The starting design is a 64-residue helical minibinder that rests mainly through its third and fourth helices on YvbK, a putative N-acetyltransferase from Gammaproteobacteria.

Target sequence: MTKDALVVEKVSVSSLPRHLLLQADPEEAFIEVYPDDGIGLSARLDGEIVGACVLGGSRHHGELELLNIAVMPALQKRGVGTCLLETAINTAREHSYQHLVLGTGTFGYQLSFYQRHGFRVIEVQRDYFTQHYARPLFENGIQHRDRLWLAFDLSTMLGK

Starting binder: LFELPEKWAAVPEIRRLWQELAREFRGLSPRERRHYEKVLRRVAREGDADQVADVMRAVLARTQ

Predicted complex (target, then binder):
């Protein structure tokens, strides 16, 4: 991996490929409304974009929100997502945010991925996907209904 | 919030969503308001009824 020089760079959100963002969130309308002043992260391998992440200011003071993180299917489970998430955490720290926050489903790979990296569930948002998505979302035959709100705590020096 | 075109005001679900948006917009910063109004004006001009409703729901999800 290191010899092929995976590079993560800050870019404008509008420069990120739409088809890649749709891998993580199939509702095109949410991609349409990403904030203009958000921070994009591109992951490139040999000059090709293989992953993306979108960060936007939360409506709550001291919080940065991870709005999207996506990796090309052929390169998943190869460390690209970890590199993007670690860069997002470092970006939030550099900008002196207290928390990096995100929403995810109540089941599936993404929940385990975030928890392994130190995110903790802080809220359950009942019926989020059924209220805010135009179409039912299914994973492994189960409909997503509730959203878990997760946070990574940046406010402590000791890593509690 | 911008004035909803008549063709969309005649669609009950879009009218309802617009009314909710108008309430939520009161709590937005000027930058947030400008951003979401730009997105909403574009879809109202260029989209079909499903696309308009979808984008309105996404803005509500971001602002509620």

Helix 3 lies along the target's Glu32 to Asp36. Helix 4 covers the target's Ala29, Phe30 and Val33 and reaches its Tyr128 and His132, with salt bridges around the edges. All structures and binding outcomes here come from computation, not measurement. Each step makes one or more swaps in the binder and is compared with the reference, the best design so far.

## Step 1: Q51R and A61G

In helix 4, Gln51 has no steady target contact, while Ala61 packs against the target's Phe30, Tyr128 and His132. What's the verdict on Q51R with A61G?

Prediction: Favourable, with improved binding. Arg51 forms a salt bridge with target Glu32, despite nearby target Arg18, and Gly61 hydrogen-bonds through its backbone to target Tyr128 and His132. Binder Arg57 also engages that histidine. The new charge pair or a closer backbone approach could explain the gain. Both swaps enter the reference.

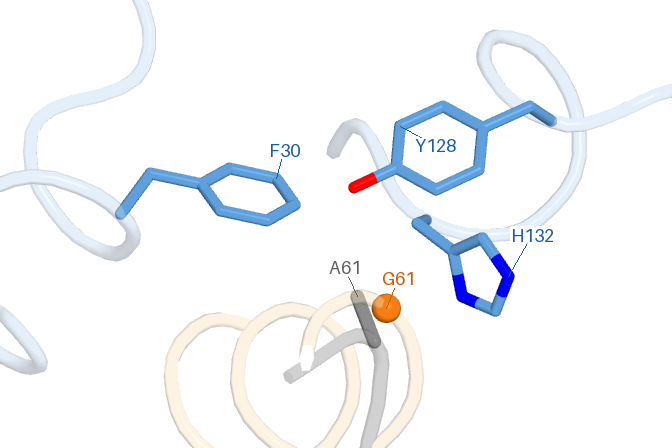
A61G beside target Phe30, Tyr128 and His132, with the old side chain gray, the new one orange and target residues blue. Here and below, any dashes link polar atoms that lie close in one sampled model; a bond that most other predictions lack is treated as absent in the text.

## Step 2: R51Y, L60H and T63W

Arg51 pairs with target Glu32, Leu60 grazes target His132, and Thr63's backbone bonds to target Arg59. Is this helix 4 variant an upgrade or a downgrade?

Prediction: A downgrade. Tyr51 packs against target Ala29 and Glu32, hydrogen-bonding to the latter, while His60 and Trp63 lean on target His132 and Arg59 respectively. The added packing may not repay the lost salt bridge and backbone bond.

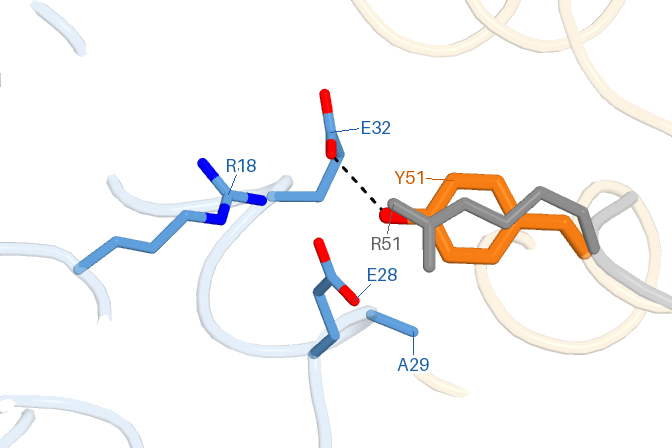
R51Y with target Arg18, Glu28, Ala29 and Glu32.

## Step 3: H35W

His35, in helix 3, hydrogen-bonds to the backbone of target Val33 and Tyr34 and packs against target Pro35. Is H35W enhancing, neutral or detrimental for affinity?

Prediction: Detrimental. Trp35 keeps the bond to target Tyr34 but not Val33, and rests on target Asp36, which loses its salt bridge with binder Lys38. Histidine's ring has two nitrogens available for hydrogen bonding, and the bulkier indole probably cannot reproduce that fit.

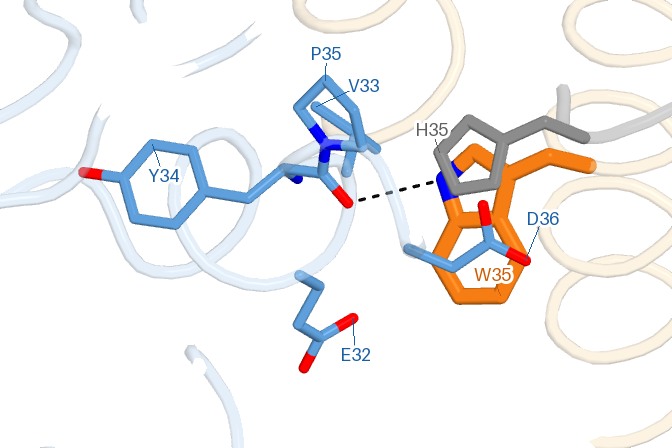
H35W with target residues Glu32 through Asp36.

## Step 4: D54R

Asp54, in helix 4, sits near the target's similarly negative Glu27. Would D54R bind better or worse than the reference?

Prediction: Better. Arg54 forms a salt bridge with target Glu27 and packs against target Ala134. Turning repulsion into attraction apparently outweighs the costs: target Arg135 is close, binder Arg42 loses its bridge to target Glu32, and Gly61 its bond to target His132. D54R is carried forward.

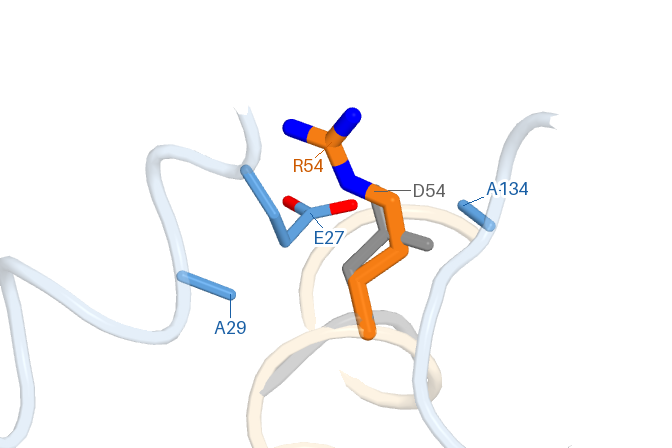
D54R with target Glu27, Ala29 and Ala134.

## Step 5: R26P, V39I and A53S

Arg26 in helix 2 and Ala53 in helix 4 make no lasting target contact, while Val39 in helix 3 just brushes target Glu32 and Val33. Would we regret ordering this trio?

Prediction: No, binding improves. Ile39 packs against target Val33, as binder Arg62 now does, and binder Arg57 bonds to the backbone of target Gln131. Isoleucine's extra carbon plausibly fills a hydrophobic gap, though Pro26 and Ser53, still out of contact, may contribute indirectly. All three join the reference.

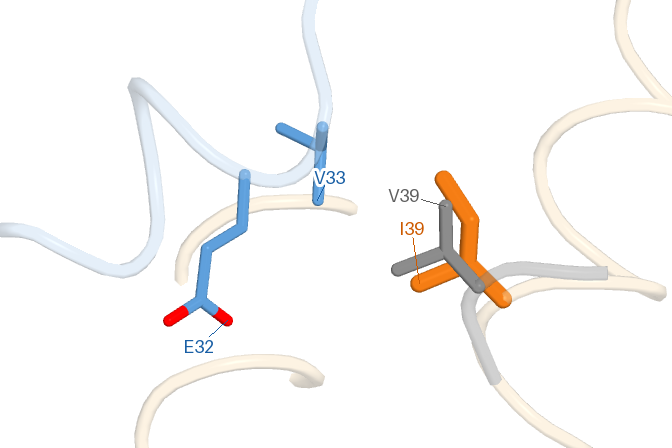
V39I with target Glu32 and Val33.

## Step 6: L60I

Leu60, in helix 4, only skims target His132. What's the verdict on L60I?

Prediction: Neutral, with binding about unchanged. Ile60 does pack against the histidine, but trading one hydrophobic isomer for another seems to matter little here. The reference keeps leucine.

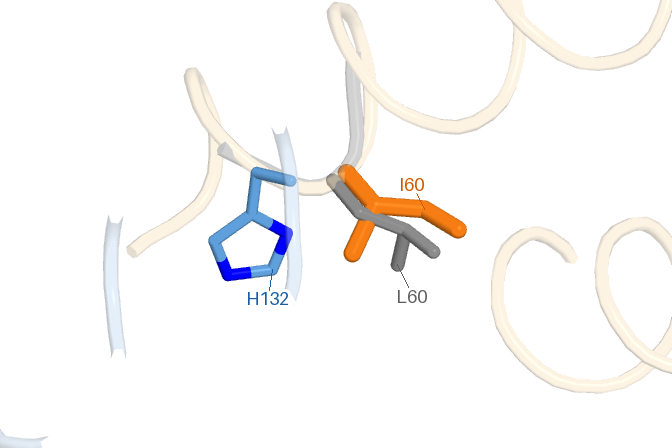
L60I beside target His132.

## Step 7: A58M

Ala58, in helix 4, nestles against target Ala29 and Phe30. For binding, is A58M an upgrade or a downgrade?

Prediction: A large downgrade. The variant cannot be placed reliably on the target, so its contacts are unknown. A space that suits alanine's methyl group probably has no room for methionine.

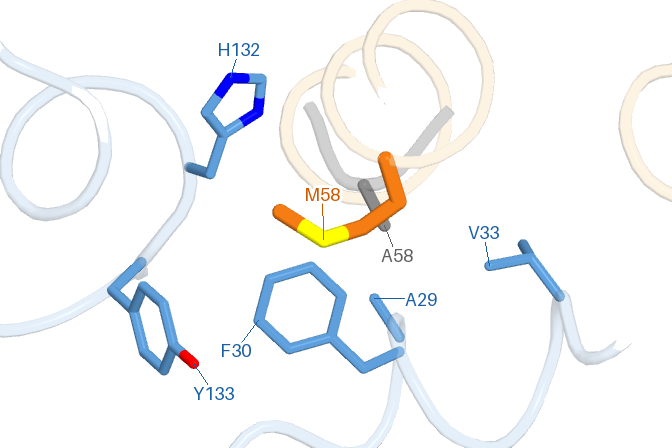
A58M with target Ala29, Phe30, Val33, His132 and Tyr133.

## Step 8: T63S

Thr63, at the end of helix 4, hydrogen-bonds through its backbone to target Arg59. How should we classify the effect of T63S on affinity?

Prediction: Neutral. Ser63 keeps the bond, which presumably has no need of threonine's methyl group. Binder Gln64 gains a hydrogen bond to target His132, and binder Arg62 shifts from target Val33 to Leu67, without net benefit. Threonine stays.

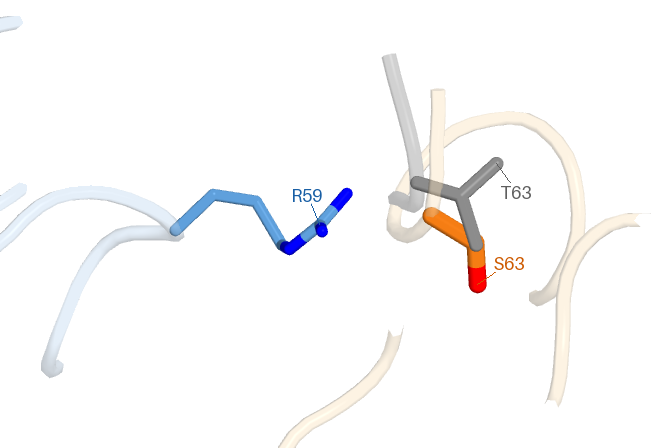
T63S beside target Arg59.

## Step 9: K38R, D50E and T63V

Lys38, in helix 3, and Asp50, in helix 4, have no steady target partner in the reference, while Thr63 has its backbone bond to target Arg59. Would this variant bind better or worse?

Prediction: Neither; about the same. Arg38 and Glu50 stay unengaged, and Val63 keeps the bond, suggesting the hydroxyl is dispensable too. Binder Arg31 and His35 lose their links to target Asp37 and Val33 respectively, at little apparent cost. The reference stands.

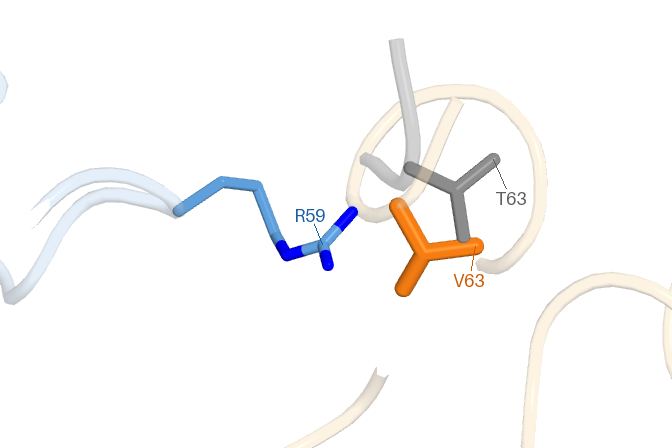
T63V beside target Arg59.

## Step 10: E32R, A58G and G61D

The binder's own Glu32, in helix 3, grazes target Ser58 and Arg59. Ala58 sits on target Ala29 and Phe30, and Gly61's backbone bonds to target Tyr128. Would we regret ordering these swaps?

Prediction: Very likely, as binding gets much worse. The binder shifts position. Arg32 pairs with target Asp37, but binder Arg31 loses that partner and Arg54 loses target Glu27. Gly58 and Asp61 hardly reach the target. Removing a well-seated methyl while adding a charge beside aromatic rings may unseat helix 4.

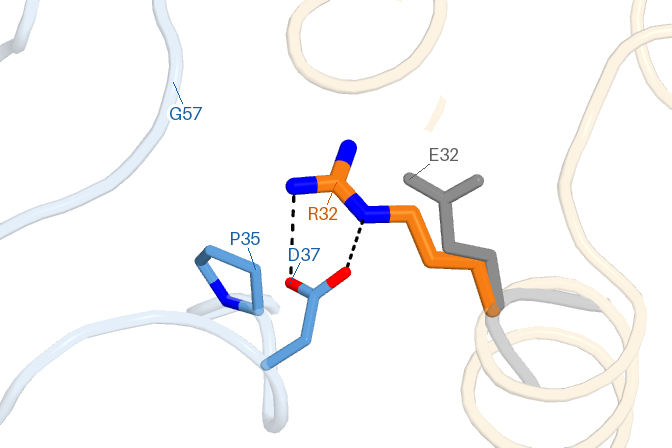
E32R with target Pro35, Asp37 and Gly57, the old binder laid onto the new pose.

## Step 11: R51Q, R57N and T63A

Arg51 pairs with target Glu32. Arg57, also in helix 4, bonds to the backbone of target Gln131, and both packs against and bonds to target His132. Thr63's backbone holds target Arg59. What's the verdict on this trio?

Prediction: Strongly unfavourable, with far weaker binding. Gln51 has no steady partner, and Asn57 keeps target His132 but no longer reaches Gln131. Since Ala63 preserves the backbone bond, losing the long, charged arginines is the likelier cause.

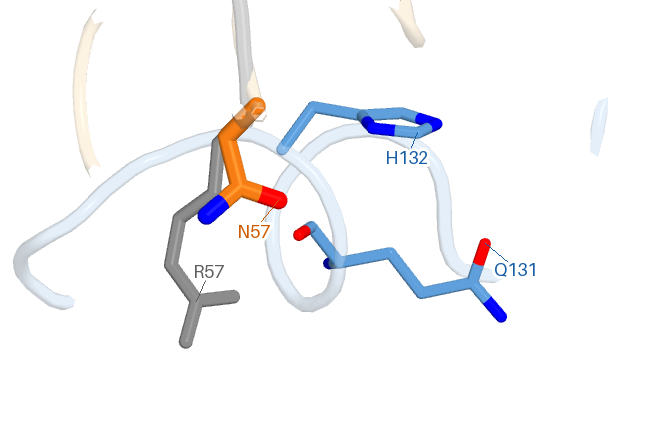
R57N with target Gln131 and His132.

## Step 12: G61P and R62L

Gly61's backbone bonds to target Tyr128, and its neighbour Arg62 lies against target Val33 while pairing with target Glu65. Is this double swap an upgrade or a downgrade?

Prediction: A steep downgrade, with no dependable binding arrangement. Proline lacks a backbone NH and tends to distort helices, and leucine cannot form a salt bridge. Either could be responsible.

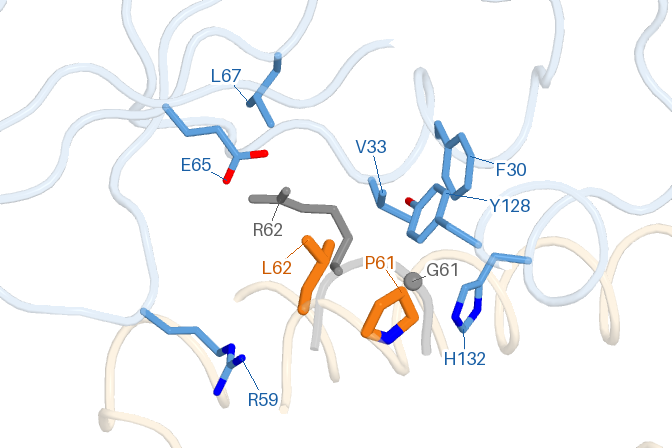
R62L and G61P with target Phe30, Val33, Glu65 and Tyr128 among the surrounding residues.

## Step 13: E37K

Glu37, in helix 3, makes no persistent contact with the target. Is E37K enhancing, neutral or detrimental?

Prediction: Neutral. Lys37 finds no partner either, suggesting that added positive charge does little unless it meets an acidic group. The swap is not kept.

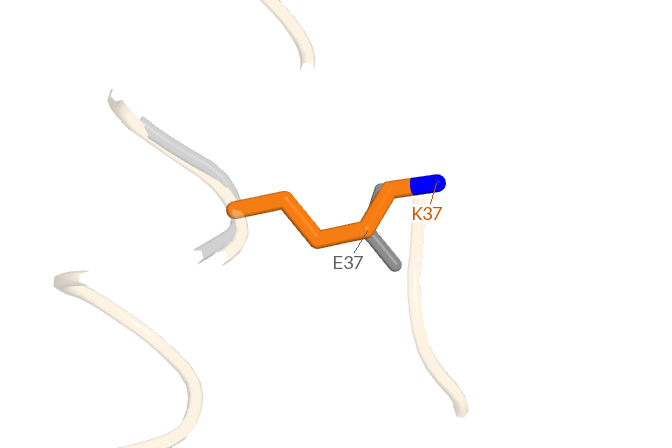
E37K, with no target residue close enough to be drawn.

## Step 14: E3A and H35N

Glu3, in the opening loop, has no regular target contact. His35 bonds to the backbone of target Val33 and Tyr34 and packs against target Pro35 and Asp36. Would this pair bind better or worse than the reference?

Prediction: Worse. Ala3 stays out of contact, and Asn35 only brushes the target. Binder Arg62 and Thr63 also lose their holds on target Glu65 and Arg59. Asparagine, though polar, probably lacks the ring's reach and packing surface.

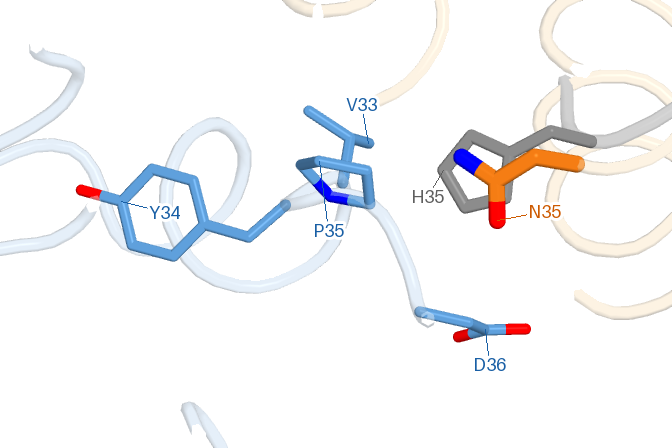
H35N with target Val33, Tyr34, Pro35 and Asp36.

## Step 15: R57D and G61S

Arg57 engages target Gln131 and His132, and Gly61 brings its backbone to target Tyr128. Would we regret ordering this pair?

Prediction: Very probably; binding is far weaker. Asp57 hydrogen-bonds to target His132 but gives up the packing and the Gln131 bond. Ser61 merely skims target Phe30 and Tyr128. The short acid may fall short of its partners, and even serine may crowd glycine's spot.

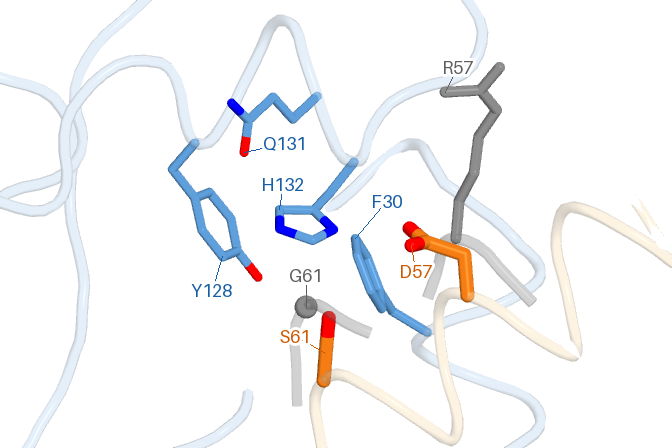
R57D and G61S with target Phe30, Tyr128, Gln131 and His132.

## Step 16: R54K, A58V and R62Y

Along helix 4, Arg54 meets target Glu27 and Ala134, Ala58 meets target Ala29 and Phe30, and Arg62 meets target Val33 and Glu65. What's the verdict on changing all three?

Prediction: Highly unfavourable, and no trustworthy placement emerges. Lysine preserves the charge, so suspicion falls more on branched valine in alanine's small space and on tyrosine's inability to form a salt bridge, though the effects cannot be separated.

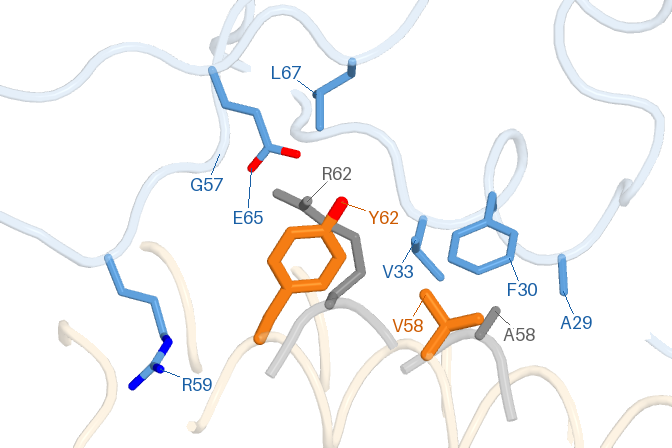
R62Y and A58V with target Ala29, Phe30, Val33 and Glu65 among the nearby residues.

## Step 17: H35I

His35 both hydrogen-bonds to and packs against the target stretch from Val33 to Asp36. Is H35I an upgrade or a downgrade for binding?

Prediction: A major downgrade, leaving the binder's position uncertain. Isoleucine's side chain cannot hydrogen-bond to the target backbone. Together with tryptophan and asparagine, it suggests that this site needs both histidine's polarity and its shape.

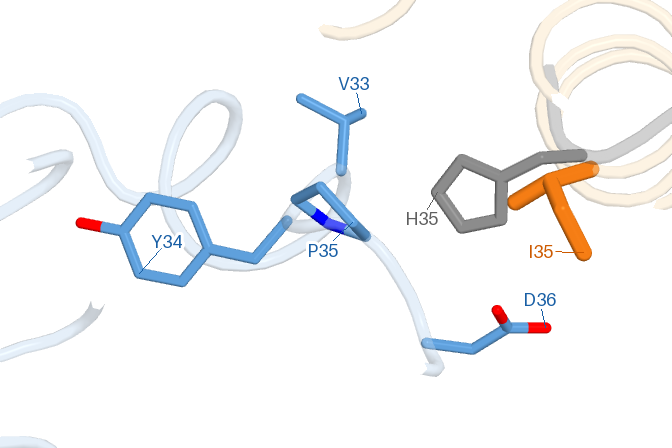
H35I laid onto the earlier design's pose, with target Val33, Tyr34, Pro35 and Asp36.

## Step 18: R62Q

Arg62 rests on target Val33 and forms a salt bridge with target Glu65. How should we classify R62Q?

Prediction: Severely detrimental to affinity. Gln62 makes only glancing contact with target Phe30, Val33, Arg59 and Leu67, and Thr63's backbone bond disappears. Binder Lys38 regains target Asp36, but that does not compensate. Arginine's length and charge together seem to secure this end of helix 4.

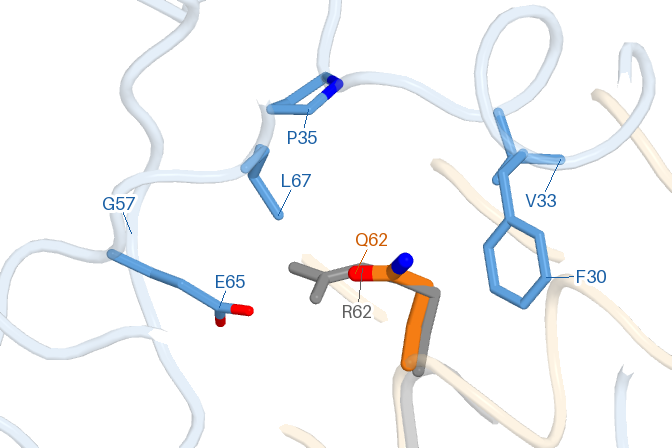
R62Q with target Phe30, Val33, Pro35, Gly57, Glu65 and Leu67.

## What the target wants

The best design is the reference from step 5, carrying R26P, V39I, Q51R, A53S, D54R and A61G. Its modelled interface is confident, and it is predicted to bind far better than the start.

Final binder: LFELPEKWAAVPEIRRLWQELAREFPGLSPRERRHYEKILRRVAREGDADRVSRVMRAVLGRTQ

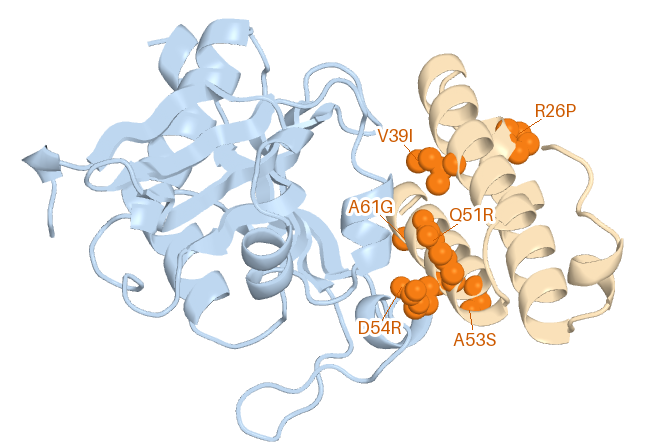
The whole final complex, with the target pale blue, the binder pale orange and side chains that differ from the start as orange spheres.

The predictions favor long, positive side chains on helix 4 that face the target's acids: Arg51 for Glu32, Arg54 for Glu27 and Arg62 for Glu65. The evidence is clearest at binder positions 54 and 62, each changed alone. Binder Arg57 adds reach to target Gln131 and His132.

Among these arginines, the favored residues are small: Ala58 against target Ala29 and Phe30, and Gly61 beside target Tyr128, although glycine is only tested alongside other swaps. On helix 3, the predictions favor His35 for bonding to the target backbone and, less certainly, Ile39 against target Val33. Binder position 63 works through its backbone and tolerates serine or valine, while positions 37 and 60 accept the single swaps tried.

They argue against bulk at binder position 58, crowding at 61, an acid facing target Glu27, replacing His35, and trading the interface arginines for neutral or acidic residues.